Researcher: How does a binder grip a sheet of strands where hydrophobic side chains lie among charged ones? That is the problem at this site on a cytosolic fatty-acid binding domain protein from Steinernema. Our binder is a nanobody, numbered sequentially rather than by an antibody scheme.

Target: MCENFIGKWKLVDSENFESYLKEIGVGMMTREMLENTKLLLEVSIDGDKVKMQSTTPVKSHTMEFKLDEETEYDTIDGRKMKAAFEIVDGKLLQHEEPTTSGYTTSSDIIRWIEDDKLIVKLESHGVISKRIYEKQ

Starting nanobody: QVQLVESGGGLVRPGGSLRLSCAASGSSISNFIMGWYRQAPGKQRELVARILYNRITFYADSVKGRFTISRDNAKNAVYLQMNSLKPEDTAVYYCNALPIYGWEDSYWGQGTQVTVSS

In silico complex, binder last:
């Protein structure tokens, strides 16, 4: 289940994230802010809701979801998305797509724990970003 | 590693139906997030349908209510049932497998042509 993801996590490595953000339609200023910022992620569970709170020096953003249900949220980068989350073999799978037609695209995101680190693989149209967080 | 082979494409009149199949070999599709994409001439490849580990499905707005994705892990296959086909559905349809494990890119089939014409 999602218990393995609970905690406070600091982003320590990011690969190809600007290209990923460009692929999903995130604007240049927002891409630059997210690429060059310290990012803290807090994961908590309240009943059957999972809460993910992302904090940068300039903004904080929260999304909530329940496993196996479609939900809607705003992303930290300003997109409006619908998504669903599943757990498979300890990995948290997320598919999200824009709720409006236009310039943003769908994405798949896979999260797992490896060597006490939170690993995030983000993919859209063959563009893959790898992000690694360490526990605080 | 997985190899993906699409079949079931063809020529069909508007309003008709086709069922696409994606046969996987070399690895179990249970290790992947599966989906169908399509590419019409002169257009970018677009997602048609996505299925997470056989529980949750997503569809492009243009096909919602007409197309159904399904997976059969025992047969190692993914399907796309396409009903009420329109000329705008004409494209090459590609099966896609995103590995749940590791850092590999998605795997793609070679595609199957669907042509909807009078």
């Amino acid at each position: 289940m999602c218990e393995n993801f609970i905690g406070k996590w600091k982003l320590v490595d990011s690969e190809n994230f600007e290209s990923y953000l460009k692929e999903i339609g995130v604007g240049m200023m927002t891409r630059e802010m997210l690429e060059n910022t310290k990012l803290l992620l807090e994961v908590s569970i309240d009943g059957d809701k999972v809460k993910m709170q992302s904090t940068t020096p300039v903004k904080s953003h929260t999304m909530e979801f329940k496993l196996d249900e479609e939900t809607e949220y705003d992303t930290i980068d300003g997109r409006k998305m619908k998504a669903a989350f599943e757990i498979v073999d300890g990995k948290l799978l997320q598919h999200e797509e824009p709720t409006t037609s236009g310039y943003t695209t769908s994405s798949d995101i896979i999260r797992w724990i490896e060597d006490d680190k939170l690993i995030v693989k983000l993919e859209s149209h063959g563009v893959i970003s790898k992000r690694i967080y360490e526990k605080q | 590693q997985v190899q993906l082979v699409e079949s079931g494409g063809g020529l069909v009149r508007p309003g008709g139906s086709l069922r696409l199949s994606c046969a996987a070999s070399g690895s179990s599709i249970s290790n992947f997030i599966m989906g169908w994409y399509r590419q019409a001439p002169g257009k970018q490849r677009e997602l048609v349908a996505r299925i997470l580990y056989n529980r949750i499905t997503f569809y492009a707005d243009s096909v919602k209510g007409r197309f159904t994705i399904s997976r059969d892990n025992a047969k190692n296959a993914v399907y796309l049932q396409m009903n009420s086909l329109k000329p705008e559905d004409t494209a090459v349809y590609y099966c896609n497998a995103l590995p749940i494990y590791g850092w590999e890119d998605s795997y793609w089939g070679q595609g199957t042509q669907v042509t909807v014409s009078s």

Modeller: It must cover the hydrophobic patches without burying unpaired charges. All structures and binding changes here are computed, not measured.

Researcher: The first round is Y53N+L98Q. In CDR2, Tyr53 touches target Val88 and makes a backbone hydrogen bond to Glu86. In CDR3, Leu98 rests against target Asp108, Ile110 and Glu123. Is the variant predicted to bind more tightly or more loosely?

Modeller: More loosely, so the start remains the incumbent, our best so far. Asn53 keeps the backbone bond but loses Val88. Gln98 hydrogen-bonds to Asp108 and Glu123 but loses Ile110. The new bonds apparently cannot repay the lost hydrophobic contact.

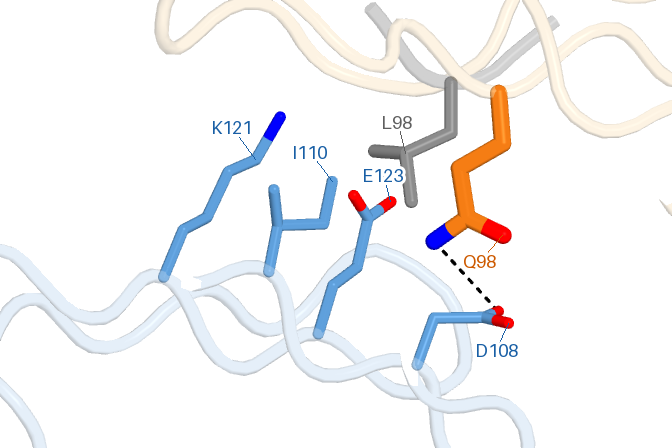
L98Q beside target Asp108, Ile110 and Glu123, with the old side chain gray, the new orange and target residues blue. Throughout, dashed lines are the polar contacts of just the one model drawn; some don't hold up in repeat predictions, and the text doesn't count them.

Researcher: Our Ile33, in CDR1, touches target Leu93, while our Arg50 lies against target His95 and forms a salt bridge with Asp108. How does I33V+R50L change binding?

Modeller: It erodes predicted binding severely. Val33 only grazes the target, and Leu50 keeps His95 but cannot pair with Asp108. Losing that salt bridge is a likely cost, though the shorter valine may contribute.

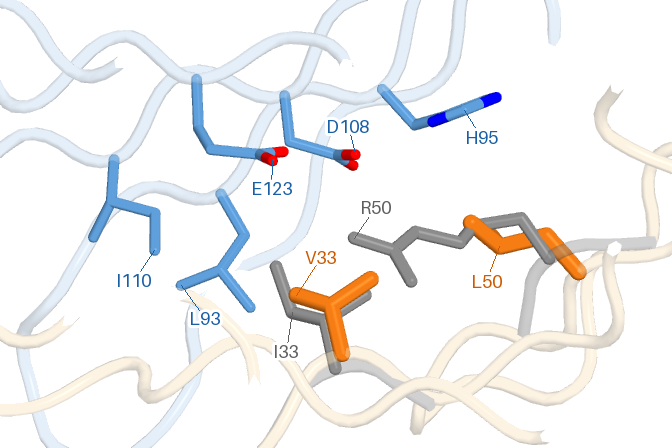
R50L and I33V near target Leu93, His95 and Asp108.

Researcher: Our Leu52 contacts target Glu86 and His95, and our Trp103 sits among target Trp112, Ile119, Lys121 and Lys130. Would L52P+W103P be a stronger or weaker candidate?

Modeller: Far weaker, the prediction suggests, with no reliable bound arrangement to inspect. The prolines remove substantial side chains and constrain the backbone, and either effect could matter.

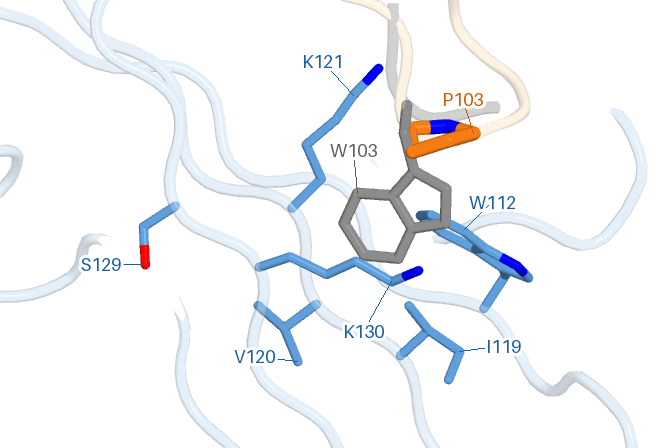
W103P near target Trp112, Ile119, Lys121 and Lys130.

Researcher: I56L+L98G changes our Ile56, which touches target Asp68 and Ala84, and the leucine over target Ile110. Your verdict?

Modeller: Much looser, as modelled, and the nanobody's placement is uncertain. I suspect glycine uncovers Ile110 and makes CDR3 more flexible, but Leu56 may also fit poorly.

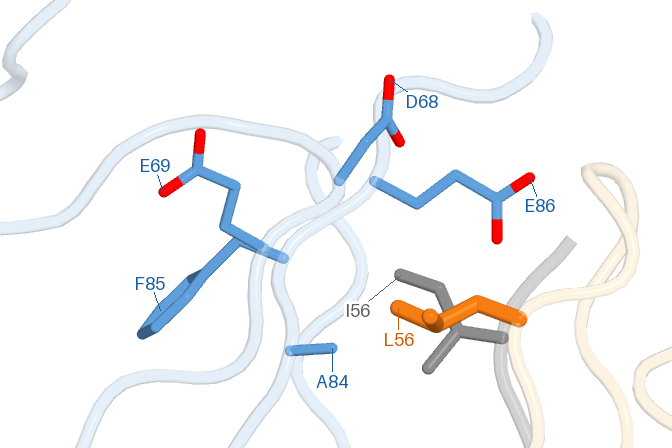
I56L near target Asp68, Ala84 and Glu86.

Researcher: I56T+P99S changes that same isoleucine and our Pro99, whose backbone bonds to target Lys121. Would binding be worse or better?

Modeller: Worse, by prediction. Thr56 trades its packing for a hydrogen bond to target Glu86, while Ser99 loses the Lys121 bond. Proline may hold the loop in the shape that bond needs.

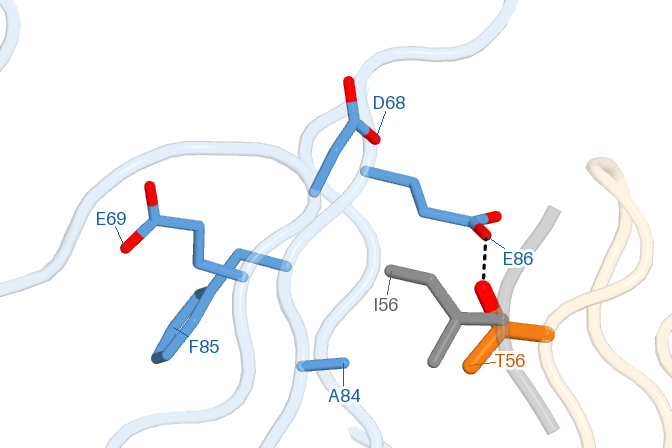
I56T near target Asp68, Ala84 and Glu86.

Researcher: Our Gly102 also bonds to target Lys121 through its backbone, and our Ile33 still meets target Leu93. Does I33L+G102P bind more tightly or more loosely?

Modeller: Far more loosely, in the prediction. Leu33 keeps Leu93 and adds target Asp108, but Pro102 meets target Trp112 and gives up the Lys121 bond. Our Trp103 loses Lys121 too, and our Tyr101 loses target Asp89, suggesting a distorted CDR3.

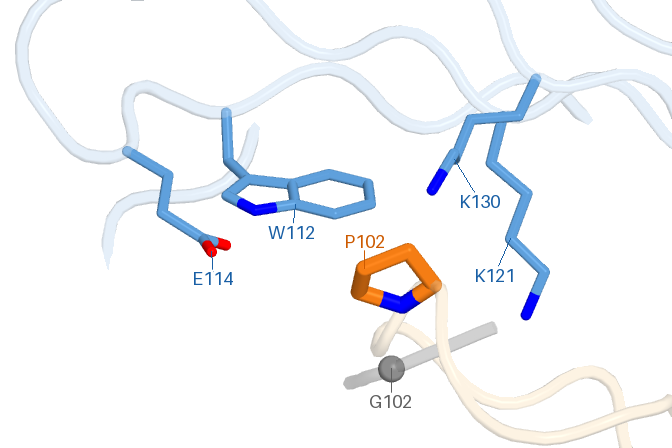
G102P near target Trp112 and Lys121.

Researcher: Our Thr57 has no lasting target contact, while Trp103 covers the patch around target Trp112 and Ile119. What does T57K+W103F do?

Modeller: It boosts predicted binding and becomes the incumbent. Phe103 keeps all of tryptophan's partners, while our Leu52 gains target Leu93 and our Ile100 gains target Ile110. A smaller ring may let the loops settle closer. Lys57 finds no steady partner, though its charge could help near the target's acids.

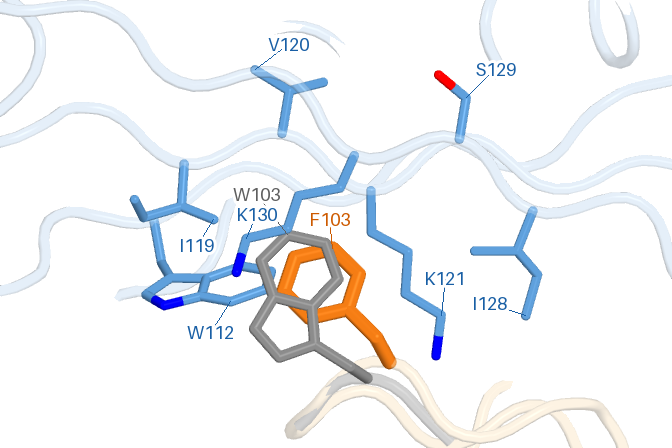
W103F near target Trp112, Ile119, Lys121 and Lys130.

Researcher: Our Arg50 still meets target His95 and Asp108, and our Ile56 now touches target Asp68, Ala84 and Glu86. Is R50Y+I56Y a stronger or weaker candidate?

Modeller: Much weaker, it seems from the prediction, which settles on no dependable complex. Tyrosine cannot reproduce the salt bridge, and the two rings may crowd the sheet.

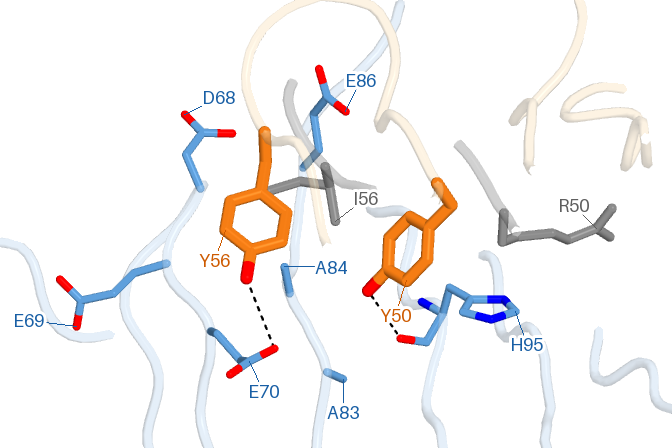
I56Y and R50Y near target Asp68, Ala84, Glu86 and His95.

Researcher: I56A+G102N changes that isoleucine again, along with the glycine bonded to target Lys121. Tighter, looser or the same?

Modeller: Tighter, as computed, and both replacements carry forward. Ala56 makes a backbone hydrogen bond to target Glu86, and Asn102 retains the Lys121 bond. Our Leu52 gains target Phe85 and Glu86, and our Phe103 gains target Val120, although our Tyr101 loses its contacts. Less bulk at 56 may let CDR2 approach the target strand.

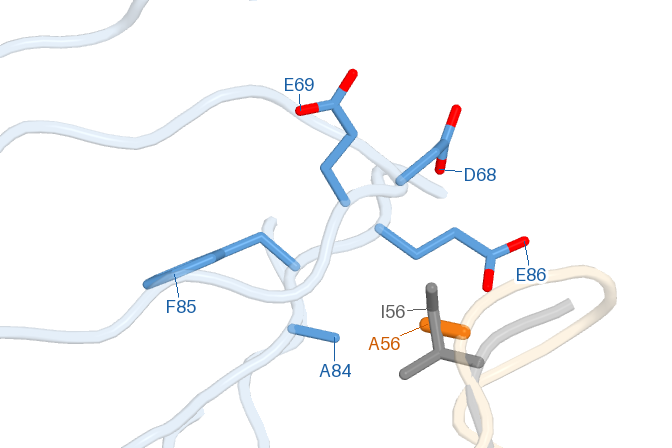
I56A near target Asp68, Ala84 and Glu86.

Researcher: Our Leu52 now touches target Phe85, Glu86, Leu93, Gln94 and His95, and our Phe103 covers the Trp112 patch. Would L52V+F103L make binding worse or better?

Modeller: Far worse is the prediction, without a trustworthy bound structure. Valine may fall short of leucine's partners, and Leu103 lacks a flat aromatic face. I cannot separate the two effects.

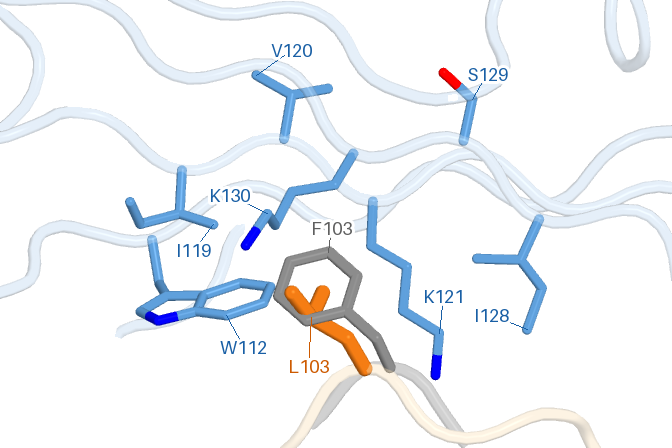
F103L near target Trp112, Ile119 and Val120.

Researcher: L52V+Y53R changes the same leucine and our Tyr53, which lies against target Glu86 and Val88. Does this bind more tightly or more loosely?

Modeller: Much more loosely, as modelled, again with no clear placement. Phe103 is intact this time, so suspicion of Val52 grows, although Arg53 could be harmful too.

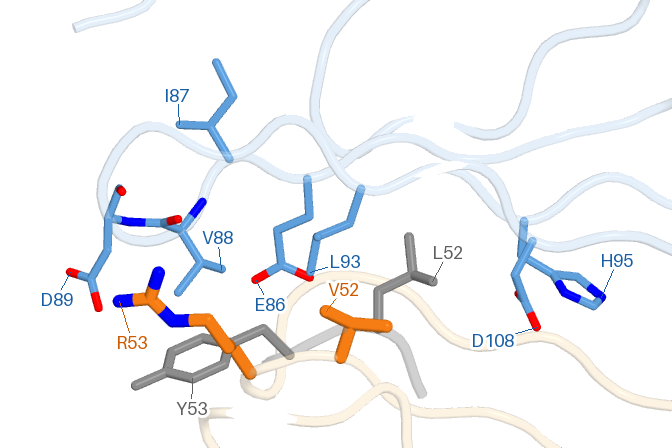
L52V and Y53R laid onto the incumbent's pose, near target Glu86, Val88, Leu93 and His95.

Researcher: Our Tyr53 and Ala56 both make backbone bonds to target Glu86, and the tyrosine also touches Val88. How does Y53G+A56V change binding?

Modeller: It boosts computed binding, giving a new incumbent. Both backbone bonds survive, Val56 nestles against target Ala84 and Glu86, and our Arg55 gains packing against Glu86. Glycine may ease the loop's turn while valine fills a small space, together outweighing the lost Val88 contact.

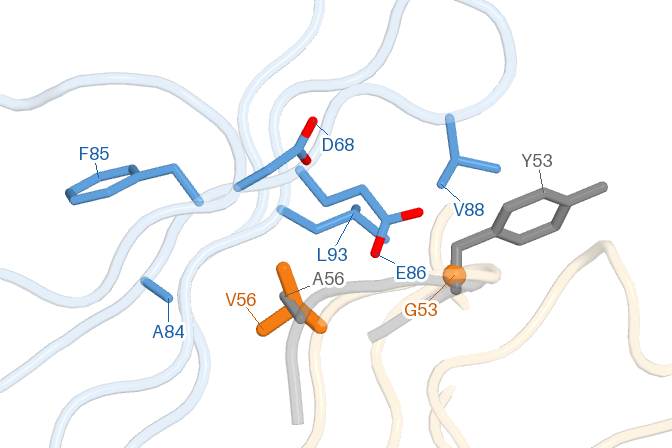
A56V and Y53G near target Ala84, Glu86 and Val88.

Researcher: Our Arg55 forms salt bridges with target Asp68 and Glu86, and our Ile100 touches target Lys91, Leu93 and Ile110. Would R55H+I100G be stronger or weaker?

Modeller: Weaker, the prediction suggests. His55 hydrogen-bonds to both acids but forms neither salt bridge, and Gly100 merely brushes the target. Lost charge pairing and lost hydrophobic cover are both plausible causes.

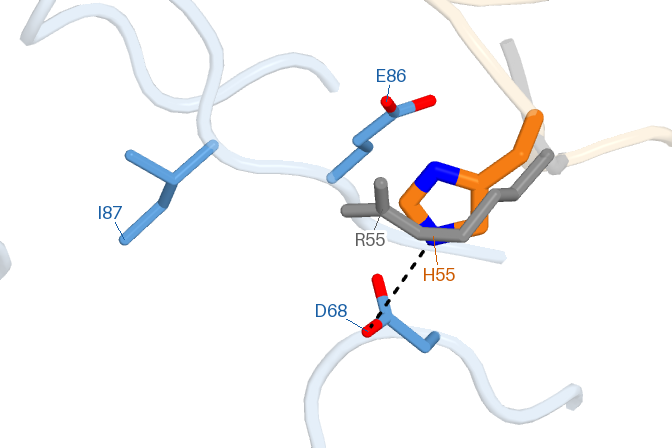
R55H near target Asp68 and Glu86.

Researcher: Our Gly53 bonds to target Glu86, and our Val56 contacts both that residue and Ala84. What is the verdict on G53Y+V56T?

Modeller: Looser, by prediction. Tyr53 regains target Val88, while Thr56 keeps Ala84 and adds a hydrogen bond to Glu86, so the contacts do not explain the decline. Stripping water from threonine or losing glycine's flexibility might.

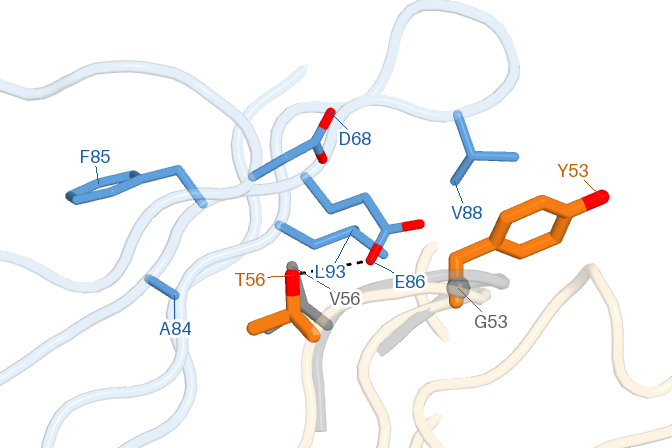
V56T and G53Y near target Ala84, Glu86 and Val88.

Researcher: Our Leu52 sits among target Glu86, Leu93, Gln94 and His95. Our Asp105 touches target Ile128, near the like-charged Glu123. Would L52R+D105Y be worse or better?

Modeller: Far worse in predicted binding, with no credible pose. Forcing a long, charged side chain into leucine's place may outweigh any relief of repulsion at 105.

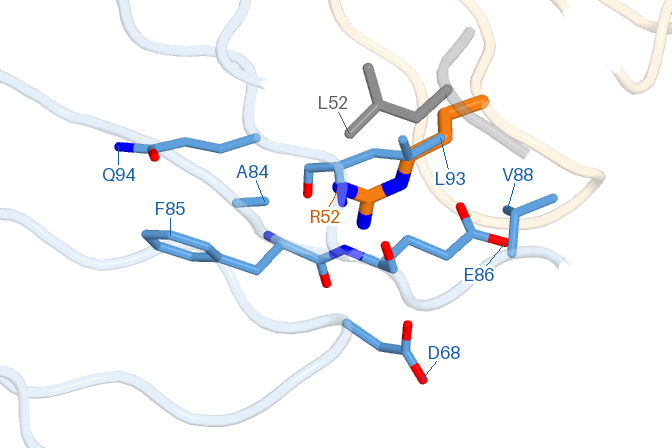
L52R laid onto the incumbent's pose, near target Glu86, Leu93 and Gln94.

Researcher: Which design is best overall?

Modeller: The one carrying Y53G+I56V+T57K+G102N+W103F. It is predicted to bind far better than the start, with a confidently modelled interface.

Final nanobody: QVQLVESGGGLVRPGGSLRLSCAASGSSISNFIMGWYRQAPGKQRELVARILGNRVKFYADSVKGRFTISRDNAKNAVYLQMNSLKPEDTAVYYCNALPIYNFEDSYWGQGTQVTVSS

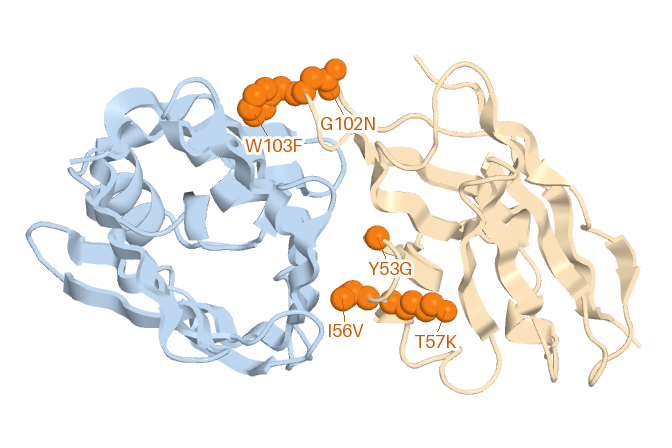
The final complex, with the target pale blue, the binder pale orange and side chains that differ from the start as orange spheres.

Researcher: What does this target want from a binder?

Modeller: The replacements come in pairs, so individual preferences are inferences. The predictions favor hydrophobic cover from the binder's Leu52 over target Leu93 and His95, its Ile33, Leu98 and Ile100 around target Ile110, and an aromatic Phe103 beside target Trp112. They favor arginines at 50 and 55 to pair with the target's acids, and a small nonpolar residue at 56, where valine does well alongside Gly53. Backbone hydrogen bonds tie CDR2 to target Glu86 and CDR3 to target Lys121.

They disfavor designs that remove those arginines, shorten or charge position 52, put proline at 52, 102 or 103, or strip the side chain from 98 or 100. Polar swaps such as Thr56 and Gln98 also accompany weaker predicted binding, even when they add hydrogen bonds.